Q: The target is an antibiotic biosynthesis monooxygenase from Bacteroidota, or possibly one domain of it.

Target sequence: MDNQNKFTIIYSFKIFDNKDIEFIQCWKELTELIYKFEGSYGSKLHKVNDNLFIAYAQWPNKDVFNQSGNNLPKTANSLRQKMRECCVEIKKEFEMNSIVIDLLSDKQYNDI

Starting nanobody, numbered sequentially: QVQLQESGGGLVQAGGSLRLSCAKSGRTFSTTRTGWFRQAPGKEREFVAAINLITGSTNYADSVKGRFTILRDKGMNTAYLQMNSLEPEDTAVYYCAAMGFSPNDLYFISFWGQGTQVTVSS

The predicted pose of the binder on its target:
């Protein structure tokens, strides 16, 4: 039941006008480092509009998340700072302790 | 943990001026971005102004450019919002916000004060 213990965080990012492209690049690079060095299961970045993005970030469990942040290379510091300067606000919207039911599919019902 | 306290709100006539203050306490020297948001009744909270406390770089909402100025003190513990040429449409609760390091998170995140009321009478 590995999926039931997965820990998921929803973040929101409000972006200054004309900073969305730089934000996306910084977010991508930082998220790749977090995946490589901190033991996450990765993240998805969703666009609501040019000034608002939502990240769905997944971890094996809450303990791995709570102990993270100590293994990133020094380049992560500059990426966080650049990303911050793109943002009006960065907010942790939800910490979700488990996946109760997963019914996502990559195919429409009539295509299976 | 970061704590933010706003002051300087009140009632002013249109065309007048107010200066808001945001005092930071706790371990806030690593939180280098401070700003102001406002919320009028029945509306969503909107961005007003922000300053990087180390570099002095500023950002303003279009609706306040030329009228509002965000400033920092020498010690970088306090940010000010100088509001000139106030209009009735500026009436709102004004919130101080800071972006700082949150333990166990890999991003800077925003922290909020309690708000101070600004009322501009016509």
């Amino acid at each position: 039941m590995d999926n039931q213990n997965k820990f998921t965080i929803i973040y929101s990012f409000k972006i200054f006008d004309n900073k969305d492209i730089e934000f996306i690049q910084c977010w991508k690079e930082l998220t790749e480092l977090i995946y490589k060095f901190e033991g996450s299961y990765g993240s998805k970045l969703h666009k609501v509009n040019d000034n608002l993005f939502i990240a769905y970030a997944q971890w094996p469990n809450k303990d791995v998340f709570n102990q993270s942040g100590n293994n990133l290379p020094k380049t992560a510091n500059s990426l966080r700072q650049k990303m911050r300067e793109c943002c009006v606000e960065i907010k942790k919207e939800f910490e979700m302790n488990s996946i109760v039911i997963d019914l996502l599919s990559d195919k429409q019902y009539n295509d299976i | 943990q970061v704590q933010l306290q706003e002051s300087g709100g009140g009632l002013v006539q249109a065309g007048g001026s107010l200066r808001l203050s945001c005092a930071k306490s706790g371990r806030t020297f690593s939180t280098t971005r401070t700003g102001w948001f406002r919320q009028a009744p029945g509306k969503e909270r909107e961005f007003v102004a922000a300053i990087n406390l180390i570099t002095g770089s500023t950002n303003y909402a279009d609706s306040v450019k030329g009228r509002f100025t965000i400033l920092r003190d020498k010690g970088m513990n306090t940010a000010y919002l100088q509001m000139n040429s106030l209009e009735p449409e500026d009436t709102a609760v004004y919130y101080c916000a800071a972006m700082g390091f949150s333990p166990n998170d890999l991003y800077f995140i925003s922290f909020w004060g309690q708000g101070t009321q600004v009322t501009v009478s016509s």

A: All structures and outcomes here are model predictions, untested by experiment.

Q: What happens when the binder changes threonine 32 to valine and tyrosine 107 to lysine?

A: The modelled interface deteriorates sharply. In CDR1, Thr32 only grazes the target's Arg84, whereas Tyr107 in CDR3 lies against its Tyr11, Phe13, Leu30 and Met83 and hydrogen-bonds to Trp27. The variant cannot be placed reliably. Lysine probably suits that hydrophobic pocket poorly, though neither mutation is isolated.

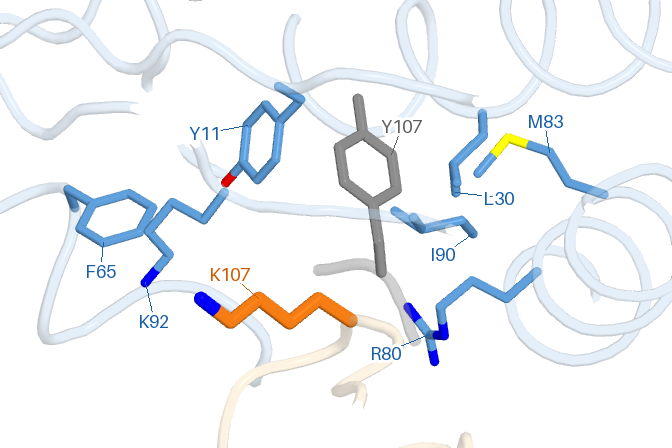
Tyrosine 107 to lysine, overlaid on the reference pose near target Tyr11, Leu30 and Met83, with the old side chain gray, the new orange and target residues blue. Throughout, dashed lines are the polar contacts of just the one model drawn; the text goes by what most predictions agree on, which may be fewer bonds.

Q: And phenylalanine 108 to leucine?

A: The predicted effect is negative. This CDR3 ring rests on the target's helical Arg80, Gln81 and Arg84, and with leucine the pose becomes uncertain. Their long side chains may need a broad, flat partner.

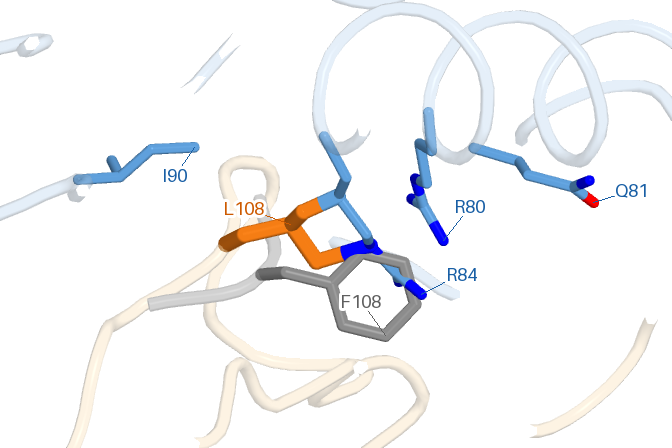
Phenylalanine 108 to leucine, beside target Arg80, Gln81 and Arg84.

Q: What about tyrosine 107 to phenylalanine?

A: It is predicted to be tolerated, with no real gain, so the reference stays. The ring keeps its hydrophobic neighbors and adds the target's Ile90, but loses the Trp27 hydrogen bond. Elsewhere, binder Leu106 gains a backbone bond to target Arg80, and binder Arg33 loses its salt bridge to Glu85. The hydroxyl seems dispensable.

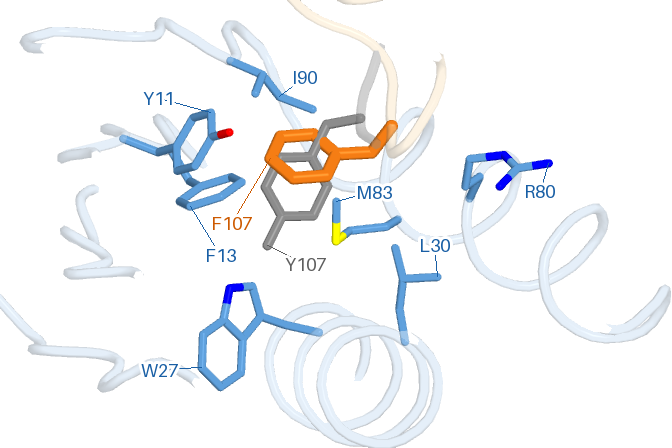
Tyrosine 107 to phenylalanine, among target Tyr11, Phe13, Trp27 and Ile90.

Q: How does phenylalanine 108 to asparagine fare?

A: This is expected to be a much weaker binder, with no dependable pose. A short polar amide presumably cannot replace the ring's packing across the target's Arg80, Gln81 and Arg84.

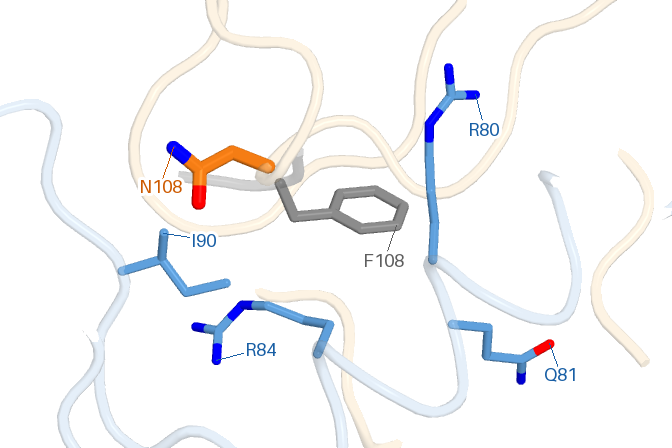
Phenylalanine 108 to asparagine, beside target Arg80, Gln81 and Arg84.

Q: And phenylalanine 108 to tyrosine?

A: The modelled interface improves, making this the reference. Tyrosine retains the same packing and adds a hydrogen bond to the target's Arg84. A ring with a polar tip seems well matched to side chains with hydrocarbon stems and polar ends.

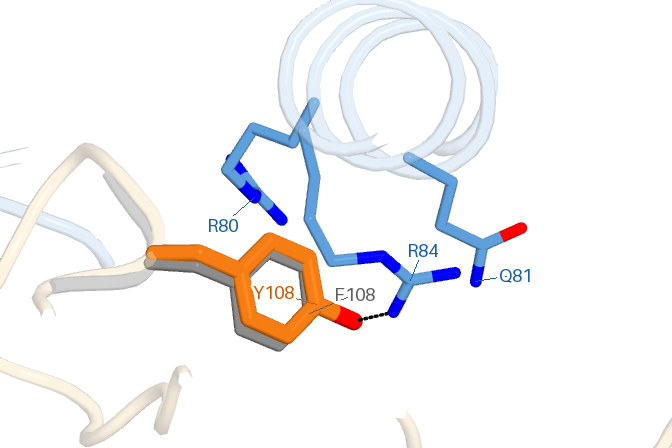
Phenylalanine 108 to tyrosine, beside target Arg80, Gln81 and Arg84.

Q: What does tyrosine 108 to valine do?

A: It is predicted to be severely damaging. Valine has neither the ring that covers the target helix nor a group to bond with its Arg84, which may explain why no convincing complex emerges.

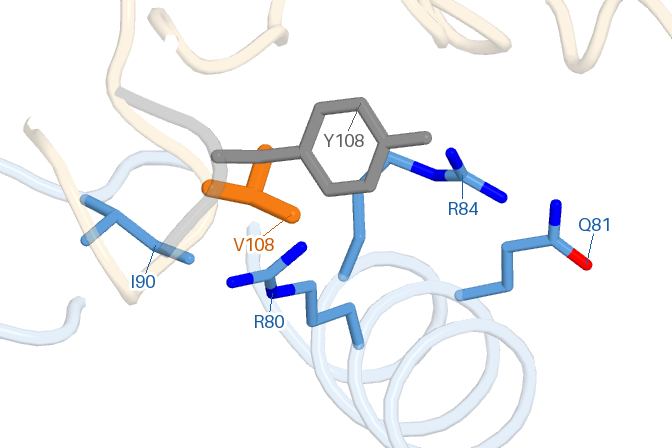
Tyrosine 108 to valine, beside target Arg80, Gln81 and Arg84.

Q: What about serine 110 to threonine?

A: The predicted effect is positive, and the mutation joins Tyr108 in the reference. Serine in CDR3 pairs backbone to backbone with the target's strand residue Ile90 and also bonds to that backbone through its side chain. Threonine preserves this while packing against Glu89. Its extra methyl and preference for strands plausibly help.

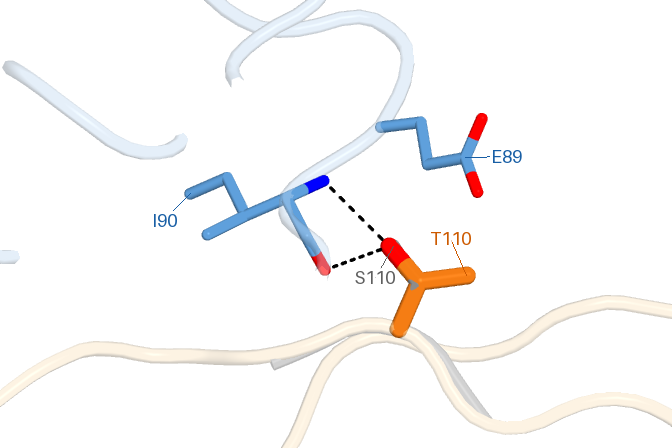
Serine 110 to threonine, with target Glu89 and Ile90.

Q: And isoleucine 109 to lysine?

A: The modelled interface deteriorates greatly. This CDR3 isoleucine only brushes the target's Ile90, and lysine finds no lasting partner. Other contacts shift: binder Asn52 gains a bond to target Glu85, while binder Thr32 loses one to Arg84 and Met99 leaves Glu89. Isoleucine may support the loop's shape, since its own contact hardly explains the drop.

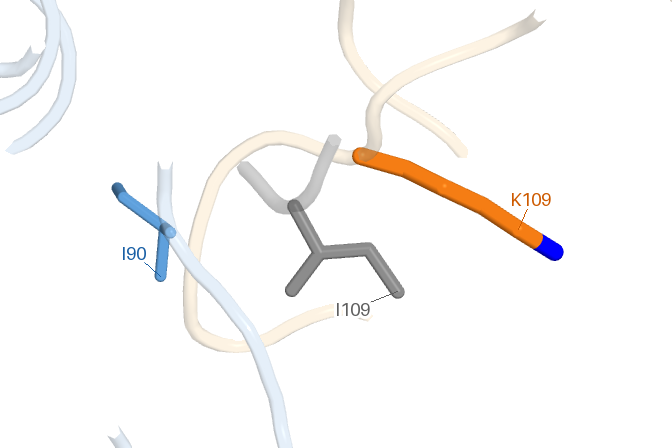
Isoleucine 109 to lysine, near target Ile90.

Q: How about asparagine 59 to valine?

A: The prediction is essentially unchanged, and the mutation is not kept. Asparagine in CDR2 sits against the target's Phe16, which valine scarcely reaches despite being hydrophobic. Binder Asp105 also loses its salt bridge to target Lys92, apparently at little cost.

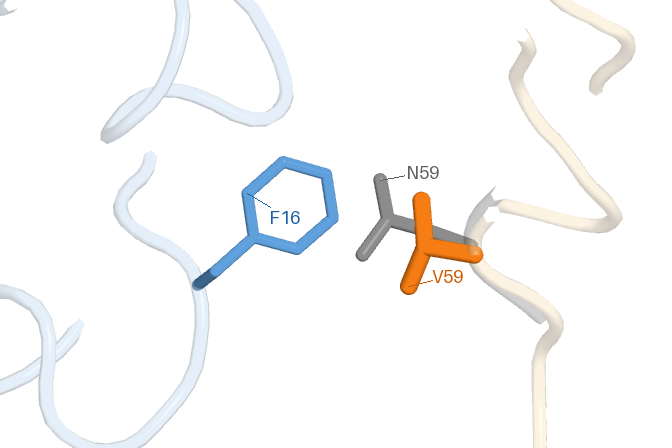
Asparagine 59 to valine, near target Phe16.

Q: What about phenylalanine 101 to leucine?

A: The predicted effect is neutral, so the reference stands. Either side chain at this CDR3 position leans on the target's Arg80, suggesting that a ring is unnecessary. Binder Asn104 loses contact with target Asn66.

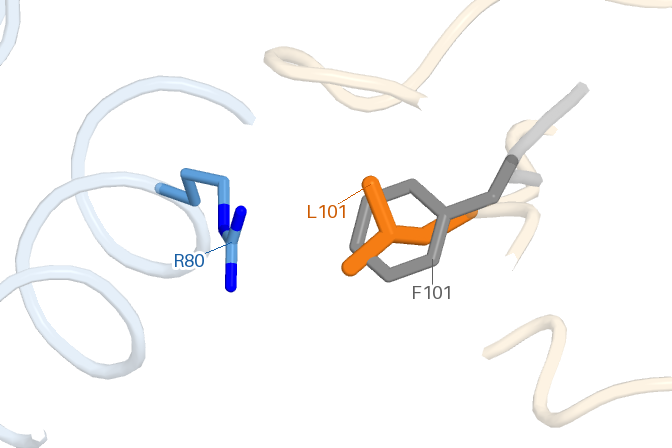
Phenylalanine 101 to leucine, beside target Arg80.

Q: And arginine 33 to methionine with tyrosine 108 to tryptophan?

A: A far weaker binder is expected. In the reference, Arg33 in CDR1 lies against the target's Phe16, and Tyr108 packs on the helix and bonds to Arg84. The variant's placement is unreliable. Tryptophan may be too bulky, or the arginine may be needed; the pair cannot tell us which.

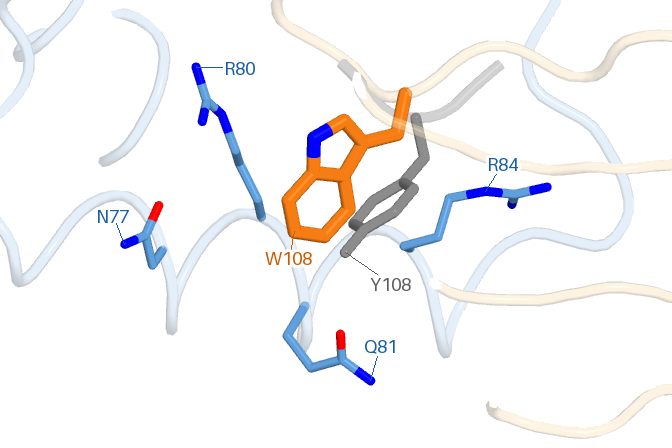
Tyrosine 108 to tryptophan, near target Asn77, Arg80, Gln81 and Arg84.

Q: What does tyrosine 107 to glutamate do?

A: It is predicted to be highly damaging, leaving no trustworthy pose. Replacing the ring with a carboxylate among the target's Tyr11, Phe13, Leu30 and Met83 probably sacrifices packing and makes burial costly.

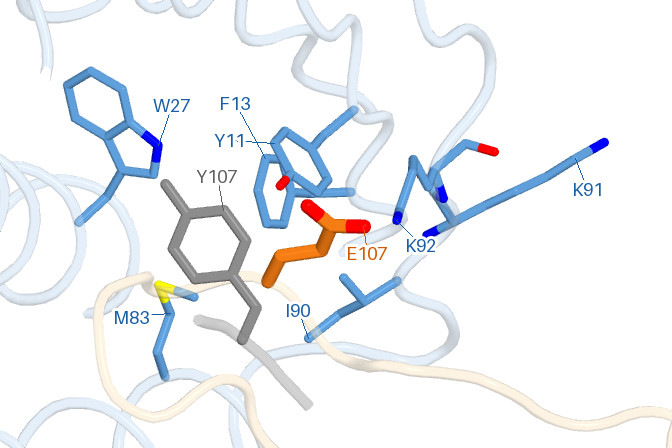
Tyrosine 107 to glutamate, overlaid on the reference pose near target Tyr11, Phe13 and Met83.

Q: How about methionine 99 to aspartate?

A: The modelled interface deteriorates. This CDR3 methionine spans the target's Arg84, Cys87 and Glu89, while aspartate contacts only Arg84, forming a salt bridge. That arginine loses its bonds to binder Thr32 and Tyr108 and sits close to the like-charged binder Arg33. The bridge apparently cannot repay those costs.

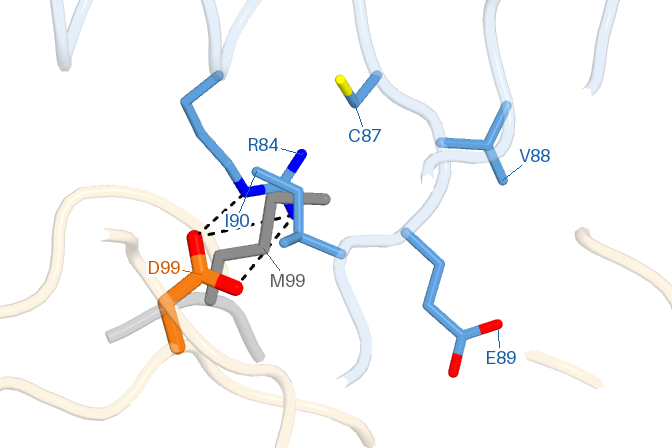
Methionine 99 to aspartate, with target Arg84, Cys87 and Glu89.

Q: And phenylalanine 101 to leucine together with proline 103 to aspartate?

A: The pair is predicted to be advantageous, and both enter the reference. Leu101 now only skims the target's Arg80, and CDR3 position 103 has no persistent contact before or after. Binder Asn104, however, leaves target Asn66 to pack on Phe65 and hydrogen-bond to its backbone and to Ser68. Binder contacts with target Lys92 and Phe13 lapse. Since Leu101 alone is neutral, replacing proline may let the loop resettle, perhaps with leucine's help.

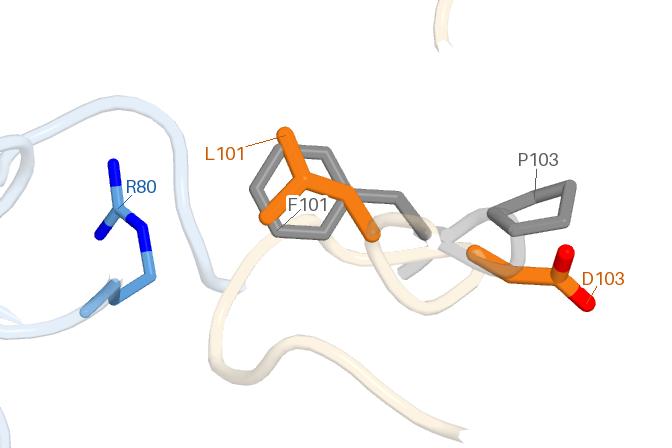
Phenylalanine 101 to leucine and proline 103 to aspartate, with target Arg80.

Q: What about aspartate 105 to asparagine with tyrosine 107 to arginine?

A: The predicted effect is strongly negative. In the reference CDR3, Asp105 bonds through its backbone to the target's Arg80, and Tyr107 nestles among Tyr11, Leu30, Ile34 and Met83. The variant has no credible pose. A charge in that pocket is the likelier cause, though the mutations are not separated.

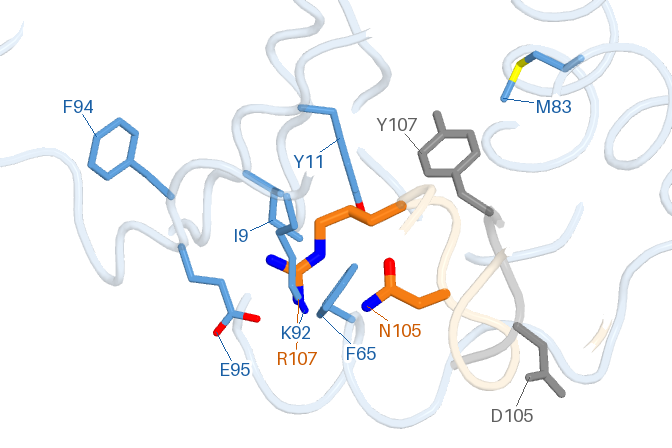
Tyrosine 107 to arginine and aspartate 105 to asparagine, overlaid on the reference pose near target Tyr11, Phe65 and Met83.

Q: And tyrosine 107 to serine?

A: This is expected to be a much weaker binder, and its position is uncertain. Serine keeps a hydroxyl but probably leaves the pocket around the target's Leu30 and Met83 unfilled, so even an uncharged replacement can be costly.

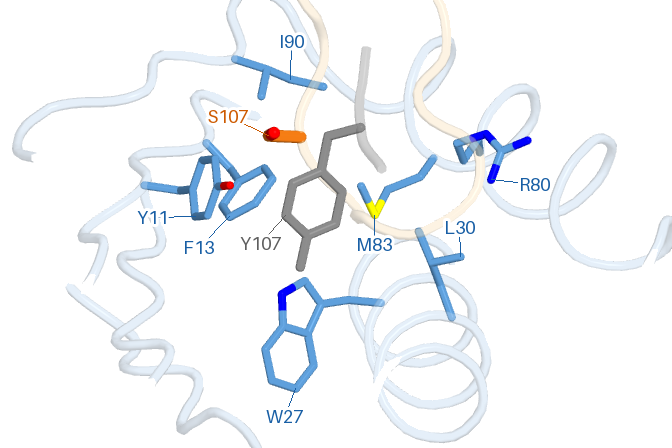
Tyrosine 107 to serine, overlaid on the reference pose near target Tyr11, Leu30 and Met83.

Q: Which design comes out best overall?

A: The one carrying Leu101, Asp103, Tyr108 and Thr110. Its interface is confidently modelled and predicted to be far better than the starting one.

Final sequence: QVQLQESGGGLVQAGGSLRLSCAKSGRTFSTTRTGWFRQAPGKEREFVAAINLITGSTNYADSVKGRFTILRDKGMNTAYLQMNSLEPEDTAVYYCAAMGLSDNDLYYITFWGQGTQVTVSS

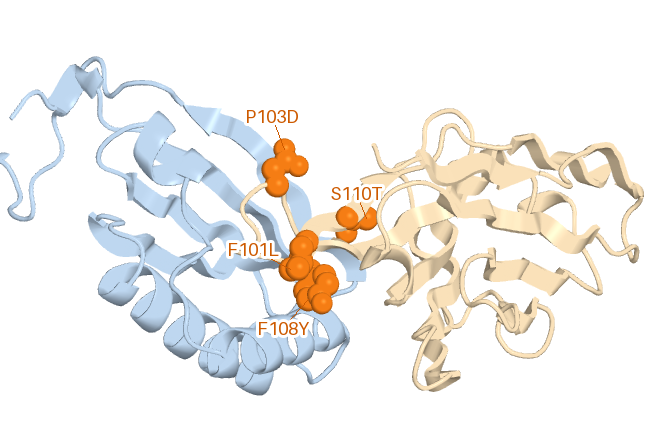
The final complex, with the target pale blue, the binder pale orange and the changed side chains as orange spheres.

Q: What does this target want from a binder?

A: The predictions favor an interface built around CDR3. Binder position 107 needs tyrosine or phenylalanine for the target's hydrophobic pocket, and 108 does best with tyrosine against Arg80, Gln81 and Arg84. Threonine suits 110, pairing with the target strand at Ile90. Methionine at 99 and isoleucine at 109 are worth keeping, and Leu101 with Asp103 appears to position Asn104 against target Phe65 and Ser68.

Supporting contacts, not probed singly, come from binder Leu106 on target Ile34, Trp59 and Phe65, framework Phe37 and Phe47 on Val88, and Arg33 and Asn52 with Glu85.

The predictions argue against small or charged residues at 107, nonaromatic ones at 108, lysine at 109, and trading the packing at 99 for a salt bridge.